The target is the ribonuclease VapC from Verrucomicrobiota.

Target sequence: MILDTCALLWLPSGDPRLTPQARERLAAERTVSFCAISAFEIALKVRDRKLELPLPPARWVRAMVDHYGLTEIPLDAELCAAAAALPPYHRDPADRFIIAAAQRLRLPVVTVDQRFAAYGVELVH

Starting nanobody, numbered sequentially along the chain: QVQLVESGGGLVQAGGSLRLSCAASGFTGSIAIMAWYRQAPGKEREWVAAISLLFDSTRYADSVKGRFTISRDNAKNTVYLQMNSLKPEDTAVYYCNVQERPRNGRLGDYWGQGTQVTVSA

Folding the sequences together gives this model.
């Protein structure tokens, strides 16, 4: 199961947008993953003062990985090319990487963004 | 065996105060988040407040900001909800929720049985 960037942010904060139903699905999983592009997106938002974190972005992500036992999905050339080639139903570059990763690994995505479903990705919310 | 025991509910007049407690025990892993939800008659359960133990931060629903305060006592694994300036619309069953960080790659998500809060006009 892959967390999108918002779900990754909601998990440690107790934000109710990560619903009890989504948490039950996460509790059933042996492996919870995130795409490396989410760390880049978080760091940009912190740099641009659109997001405030209790730690610098790199330390925050490491704390998340260590605390929750998360698996990082790396960006490789094939994934980047696949993300670029997606049909234009969703244009956010960061989300396109997450969609491409979910398609390659055949994993559901924890997201409230319904546009992910247009790519045949199972949504958990 | 995980146990969540809420207390502190009761009947209070509008403008009054109550303090809810939730004592948590029997966890095999570390607690990550402690939260309060509530459910009014005929309505869906709604989130009220949460405290993150990883980052030591608090969050509140807009409807309770400035009136309610969530806090914890680490020595007792207890979370509190101080409810001030209570209104009739705060009448609900209040539920404690505890989220345990993965011990074997699985999140724990636990609920208490609830405590009734009734606010009379």
């Amino acid at each position: 199961m892959i967390l999108d960037t918002c779900a990754l942010l909601w998990l440690p904060s107790g934000d109710p947008r990560l619903t009890p139903q989504a948490r039950e699905r996460l509790a059933a999983e042996r492996t919870v993953s995130f795409c490396a592009i989410s760390a880049f997106e978080i760091a940009l938002k912190v740099r641009d003062r659109k997001l405030e974190l209790p730690l610098p972005p790199a330390r925050w992500v490491r704390a998340m990985v260590d605390h929750y036992g998360l698996t990082e999905i790396p960006l490789d050339a094939e994934l980047c090319a696949a993300a670029a080639a997606l049909p234009p139903y969703h244009r956010d570059p960061a989300d396109r990487f997450i969609i491409a990763a979910a398609q390659r690994l055949r994993l559901p995505v924890v997201t409230v963004d319904q546009r992910f479903a247009a790519y045949g990705v199972e949504l958990v919310h | 065996q995980v146990q969540l025991v809420e207390s502190g509910g009761g009947l209070v007049q509008a403008g009054g105060s109550l303090r809810l407690s939730c004592a948590a025990s029997g966890f095999t892993g570390s607690i990550a988040i402690m939260a309060w939800y509530r459910q009014a008659p005929g309505k869906e359960r709604e989130w009220v407040a949460a405290i993150s133990l990883l980052f030591d931060s608090t969050r509140y629903a807009d409807s309770v900001k400035g009136r309610f305060t969530i806090s914890r006592d680490n020595a007792k694994n207890t979370v509190y909800l101080q409810m001030n300036s209570l209104k009739p619309e705060d009448t609900a069953v209040y539920y404690c929720n505890v989220q345990e960080r993965p011990r074997n790659g699985r999140l724990g998500d636990y609920w208490g049985q609830g405590t009734q809060v009734t606010v009379s006009a």

All structures here are computed, and every verdict on binding comes from a predicted score for the interface, not a measurement.

## Design 1: positions 33 and 107

What happens with I33L+L107V? The design scores far below the starting nanobody, which remains the template. In the original, the binder's I33 in CDR1 rests on target P12 and G14, while its L107 in CDR3 lies against target L26, A27 and Y68. Both substitutions stay hydrophobic, yet no reliable pose emerges, and either could be responsible.

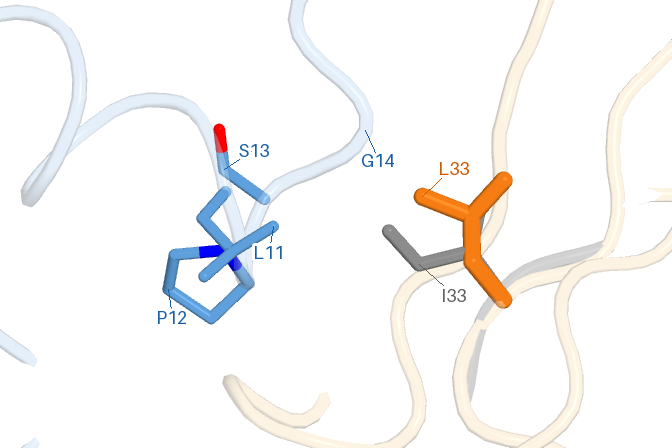
I33L, overlaid on the earlier pose near target P12 and G14, with the old side chain gray, the new one orange and target residues blue. These views use one predicted model apiece and draw its polar contacts as dashes; the text counts only contacts that most of the models share.

## Design 2: position 99

How does Q99M fare in CDR3? It scores about level with the template and is set aside. Glutamine touches target R23, and the flexible, nonpolar methionine also reaches L11 and L26. Contacts elsewhere are both gained and lost, which may offset that wider reach.

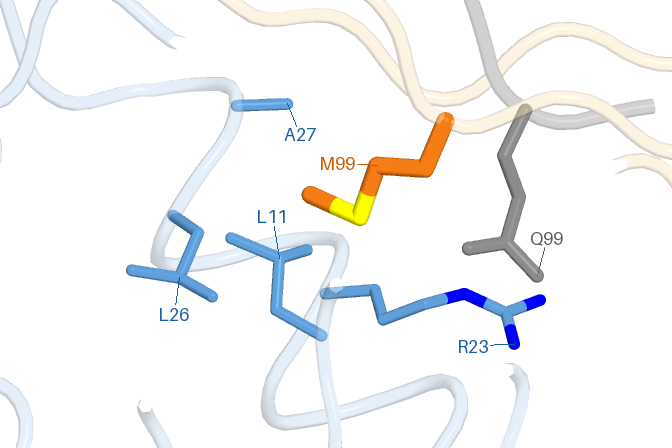
Q99M beside target L11, R23 and L26.

## Design 3: positions 32 and 102

What about A32S+P102R? This pair scores above the template and replaces it. In CDR1, alanine only grazes target H67 and Y68, whereas serine settles against H67. In CDR3, proline's contact with Y68 gives way to an arginine that merely brushes target A27. The binder's R101 picks up Y68, and its F55 gains target M64. Closer packing along this helix may help, but neither substitution can take the credit alone.

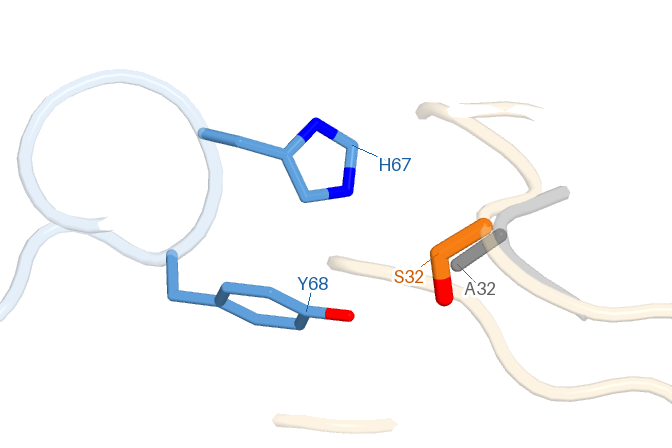
A32S beside target H67 and Y68.

## Design 4: position 33

Does I33Y change the picture? The score hardly moves, so isoleucine stays. Tyrosine keeps target P12 and G14 and adds S13, while the binder's Q99 shifts from target R23 to Y68. There seems to be room for a ring here, but no net reward.

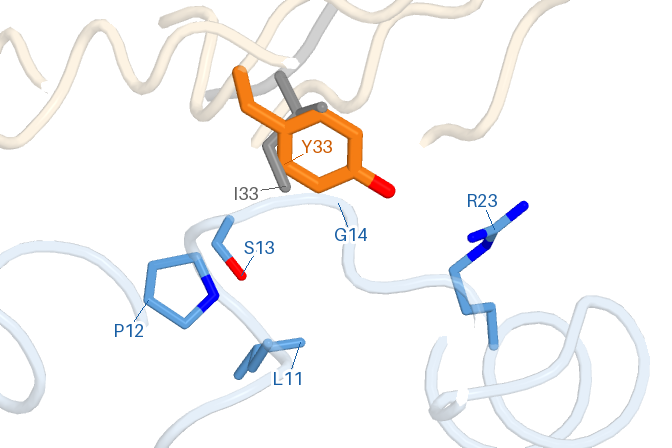
I33Y near target P12, S13 and G14.

## Design 5: position 32

What does S32L do? It scores above the template and is carried forward. Serine sits against target H67, while leucine meets Y68, whose aromatic ring is a natural partner for a hydrophobic side chain. That pairing plausibly explains the gain, even though the binder's L107 loses target L26 and A27.

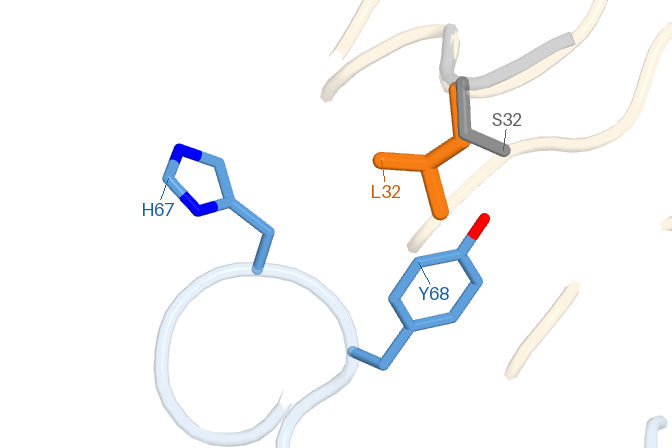
S32L next to target H67 and Y68.

## Design 6: position 53

Does L53V in the binder's CDR2 matter? Its score is much the same, and the template stands. Neither leucine nor valine makes a lasting contact with the target, so the shorter side chain probably has little to gain or lose.

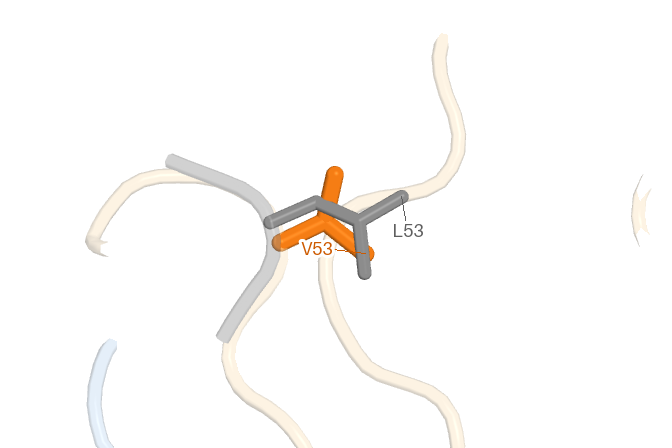
L53V, with no target residue near enough to draw.

## Design 7: positions 99 and 109

How do Q99M+D109N perform together? They score on a par with the template and are not kept. Methionine touches target R23, as glutamine does. At CDR3 position 109, asparagine gives up aspartate's salt bridge to R23 but hydrogen-bonds to target E24. The binder's Y37 and N97 also lose hydrogen bonds to R23, so this polar network appears to be negotiable.

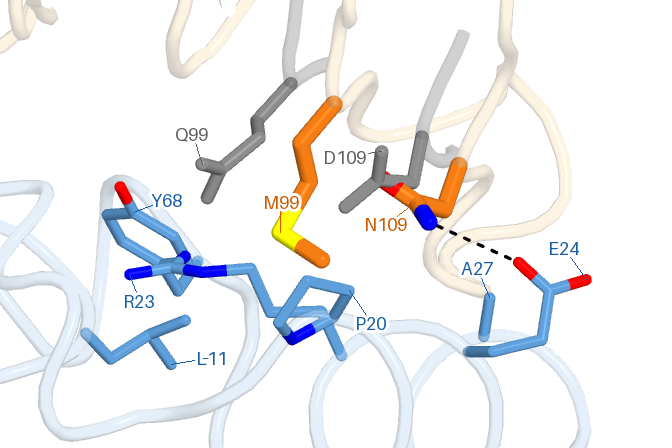
Q99M+D109N near target R23 and E24.

## Design 8: positions 32, 33 and 99

Where does L32A+I33S+Q99L land? It scores far below the template and is dropped. The original residues cover target Y68, P12 and G14, and R23, respectively, but the variant has no trustworthy pose. Shrinking two neighboring hydrophobic side chains is a plausible cause, though Q99L may contribute.

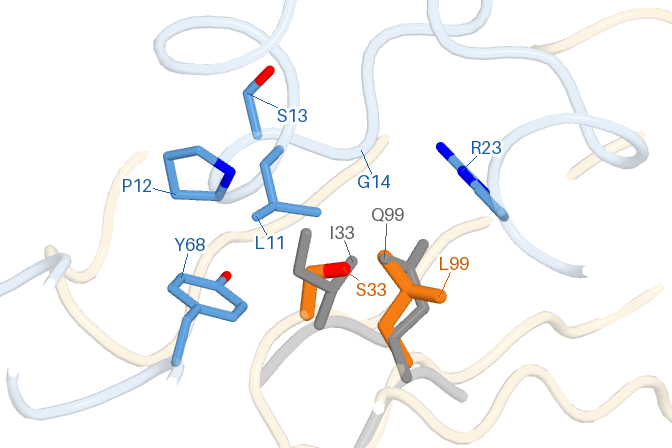
I33S and Q99L near target P12, G14 and R23.

## Design 9: positions 32, 33 and 59

What comes of L32E+I33L+R59P? The result scores well below the template, which stays, and again the pose is uncertain. Glutamate puts a charge where leucine meets target Y68, and I33L reshapes the side chain over P12 and G14. Proline removes the salt bridge from the binder's R59 in CDR2 to target D15 and could distort the backbone. These effects cannot be separated.

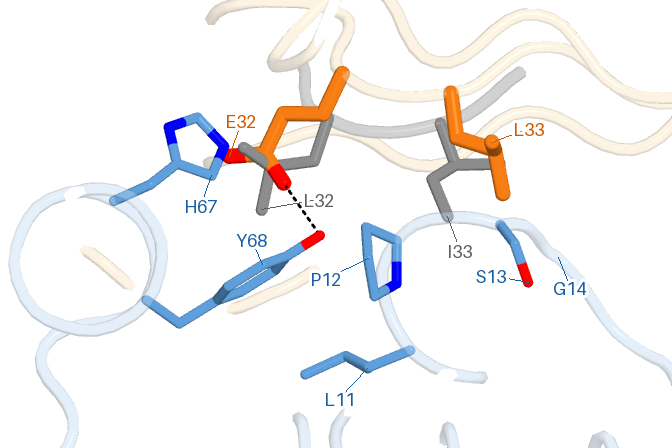
L32E and I33L near target P12, G14, H67 and Y68.

## Design 10: positions 52 and 55

What does S52L+F55L do to CDR2? This design scores far below the template and is discarded. The binder's S52 hydrogen-bonds to the backbone of target P12, and its F55 nestles among target P12, P54, W60 and A63. With no dependable pose to inspect, crowding at 52 and loss of the ring at 55 are both candidate explanations.

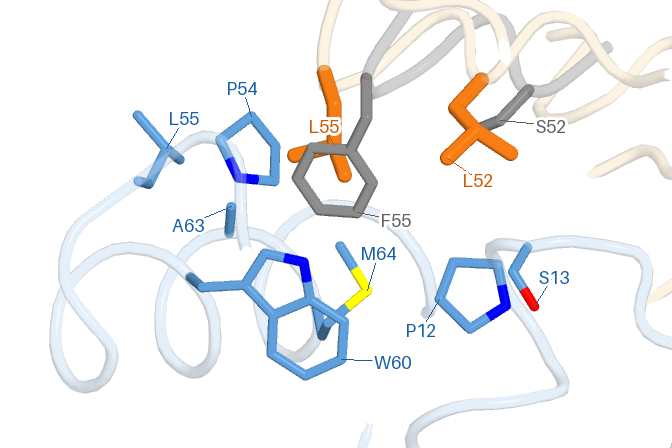
S52L+F55L near target P12, P54, W60 and A63.

## Design 11: position 107

How does L107T compare? It scores far below the template, so leucine stays. Leucine lies against target Y68, but the shorter, more polar threonine only skims Y68 and A27. A few other contacts shift too. Since this is a single substitution, it suggests that hydrophobic reach at 107 matters, which also fits the earlier design containing L107V.

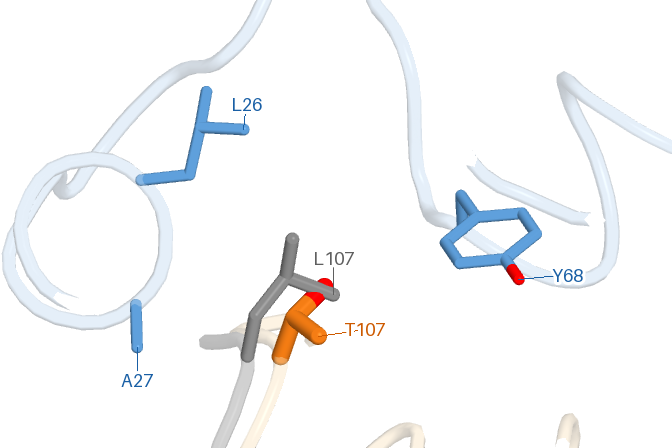
L107T near target A27 and Y68.

## Design 12: position 52

And S52G? It scores about even with the template and is not adopted. Glycine loses serine's hydrogen bond to the backbone of target P12 and makes only glancing contact with P12 and S13. That bond looks dispensable, so its loss alone is unlikely to explain the fall with S52L+F55L.

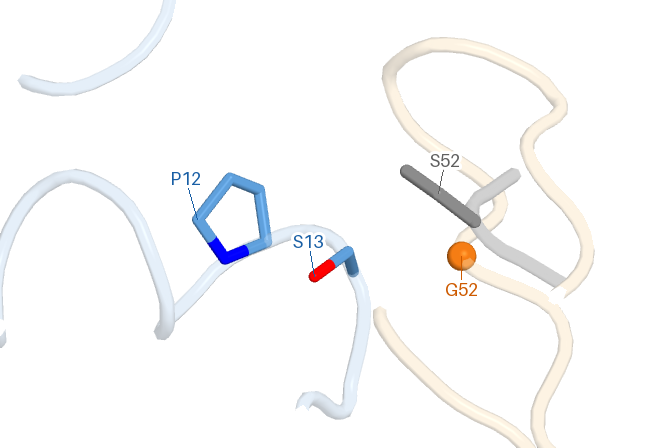
S52G beside target P12 and S13.

## Design 13: positions 33 and 107

What follows from I33L+L107Q? The pair scores far below the template and goes no further. Leucine at 33 keeps target G14 but loses P12, and glutamine at 107 touches target A27 instead of Y68. Given the L107T result, losing that leucine is the likelier cause, although I33L is not cleared.

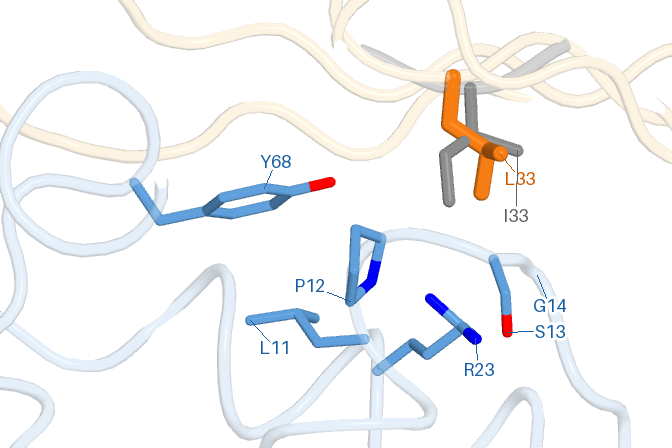
I33L near target P12 and G14.

## Design 14: positions 33, 99 and 109

How does I33L+Q99M+D109N turn out? It scores above the template and takes its place. The binder's L33 touches target G14 but no longer P12, its M99 spans target L11 and R23, and its N109 trades the R23 salt bridge for a hydrogen bond to target E24. The binder's L32 also gains target H67.

Q99M+D109N is neutral on the same template, so I33L makes the difference in this combination. Its own contacts do not show why, though it may help M99 reach L11. The earlier poor designs containing I33L probably suffer from their other substitutions.

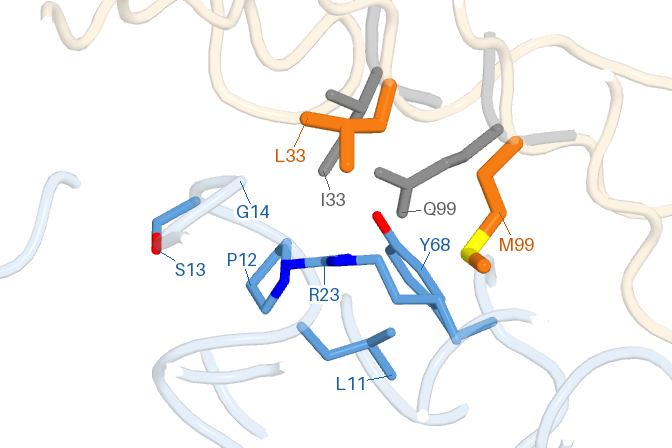
I33L and Q99M near target L11, G14 and R23.

## Design 15: positions 59 and 106

What is the effect of R59S+R106N? The score is essentially unchanged, and so is the template. Serine at 59 loses the salt bridge to target D15, escapes the like charge of target R17 and hydrogen-bonds to the backbone of S13. In CDR3, asparagine at 106 removes a positive charge beside target R30 but scarcely reaches it. Lost attraction and relieved repulsion may cancel.

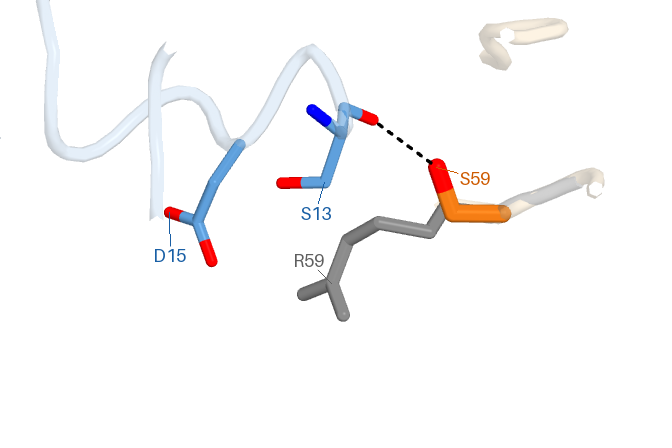
R59S beside target S13 and D15.

## Design 16: positions 33, 106 and 108

How does L33P+R106Y+G108N do? It scores far below the template and is not retained. Proline at 33 touches target P12 in place of G14, tyrosine at 106 adds target E29 to the R30 contact, and asparagine at 108, like glycine, only brushes target A27. The binder's L32 and L54 both lose target Y68, and L54 also loses H67. Adding a proline or removing a glycine could reshape the loops, but no single substitution can be blamed.

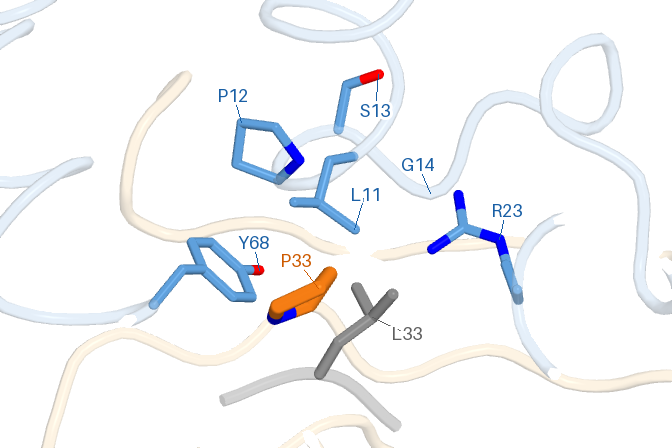
L33P near target P12 and G14.

## What this target wants

The best design overall is design 14, which carries A32L+I33L+Q99M+P102R+D109N relative to the start. It scores far above the starting nanobody, with a confidently predicted interface.

Final sequence: QVQLVESGGGLVQAGGSLRLSCAASGFTGSILLMAWYRQAPGKEREWVAAISLLFDSTRYADSVKGRFTISRDNAKNTVYLQMNSLKPEDTAVYYCNVMERRRNGRLGNYWGQGTQVTVSA

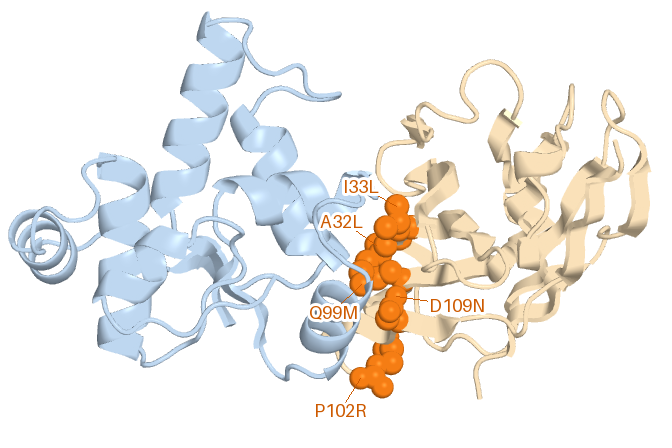
The final complex, with the target pale blue, the binder pale orange and side chains that differ from the start as orange spheres.

The predictions favor hydrophobic cover around target H67 and Y68. Leucines at binder positions 32 and 107 have the clearest support, with the binder's L54 and R101 alongside. The binder's F55 sits in a largely nonpolar patch that includes target P12, W60 and M64, and looks worth keeping, though it is never changed alone.

Near target G14, the predictions favor a substantial side chain at binder position 33, particularly leucine combined with M99 against target L11 and R23, and N109 bonded to target E24. The salt bridges to target D15 and R23 appear exchangeable, and binder position 52 accepts either serine or glycine.

The clearest thing to avoid is a shorter or polar residue at binder position 107. Alanine or glutamate at 32, serine or proline at 33, proline at 59 and the S52L+F55L pair also warrant caution, though each is seen only as part of a low-scoring combination.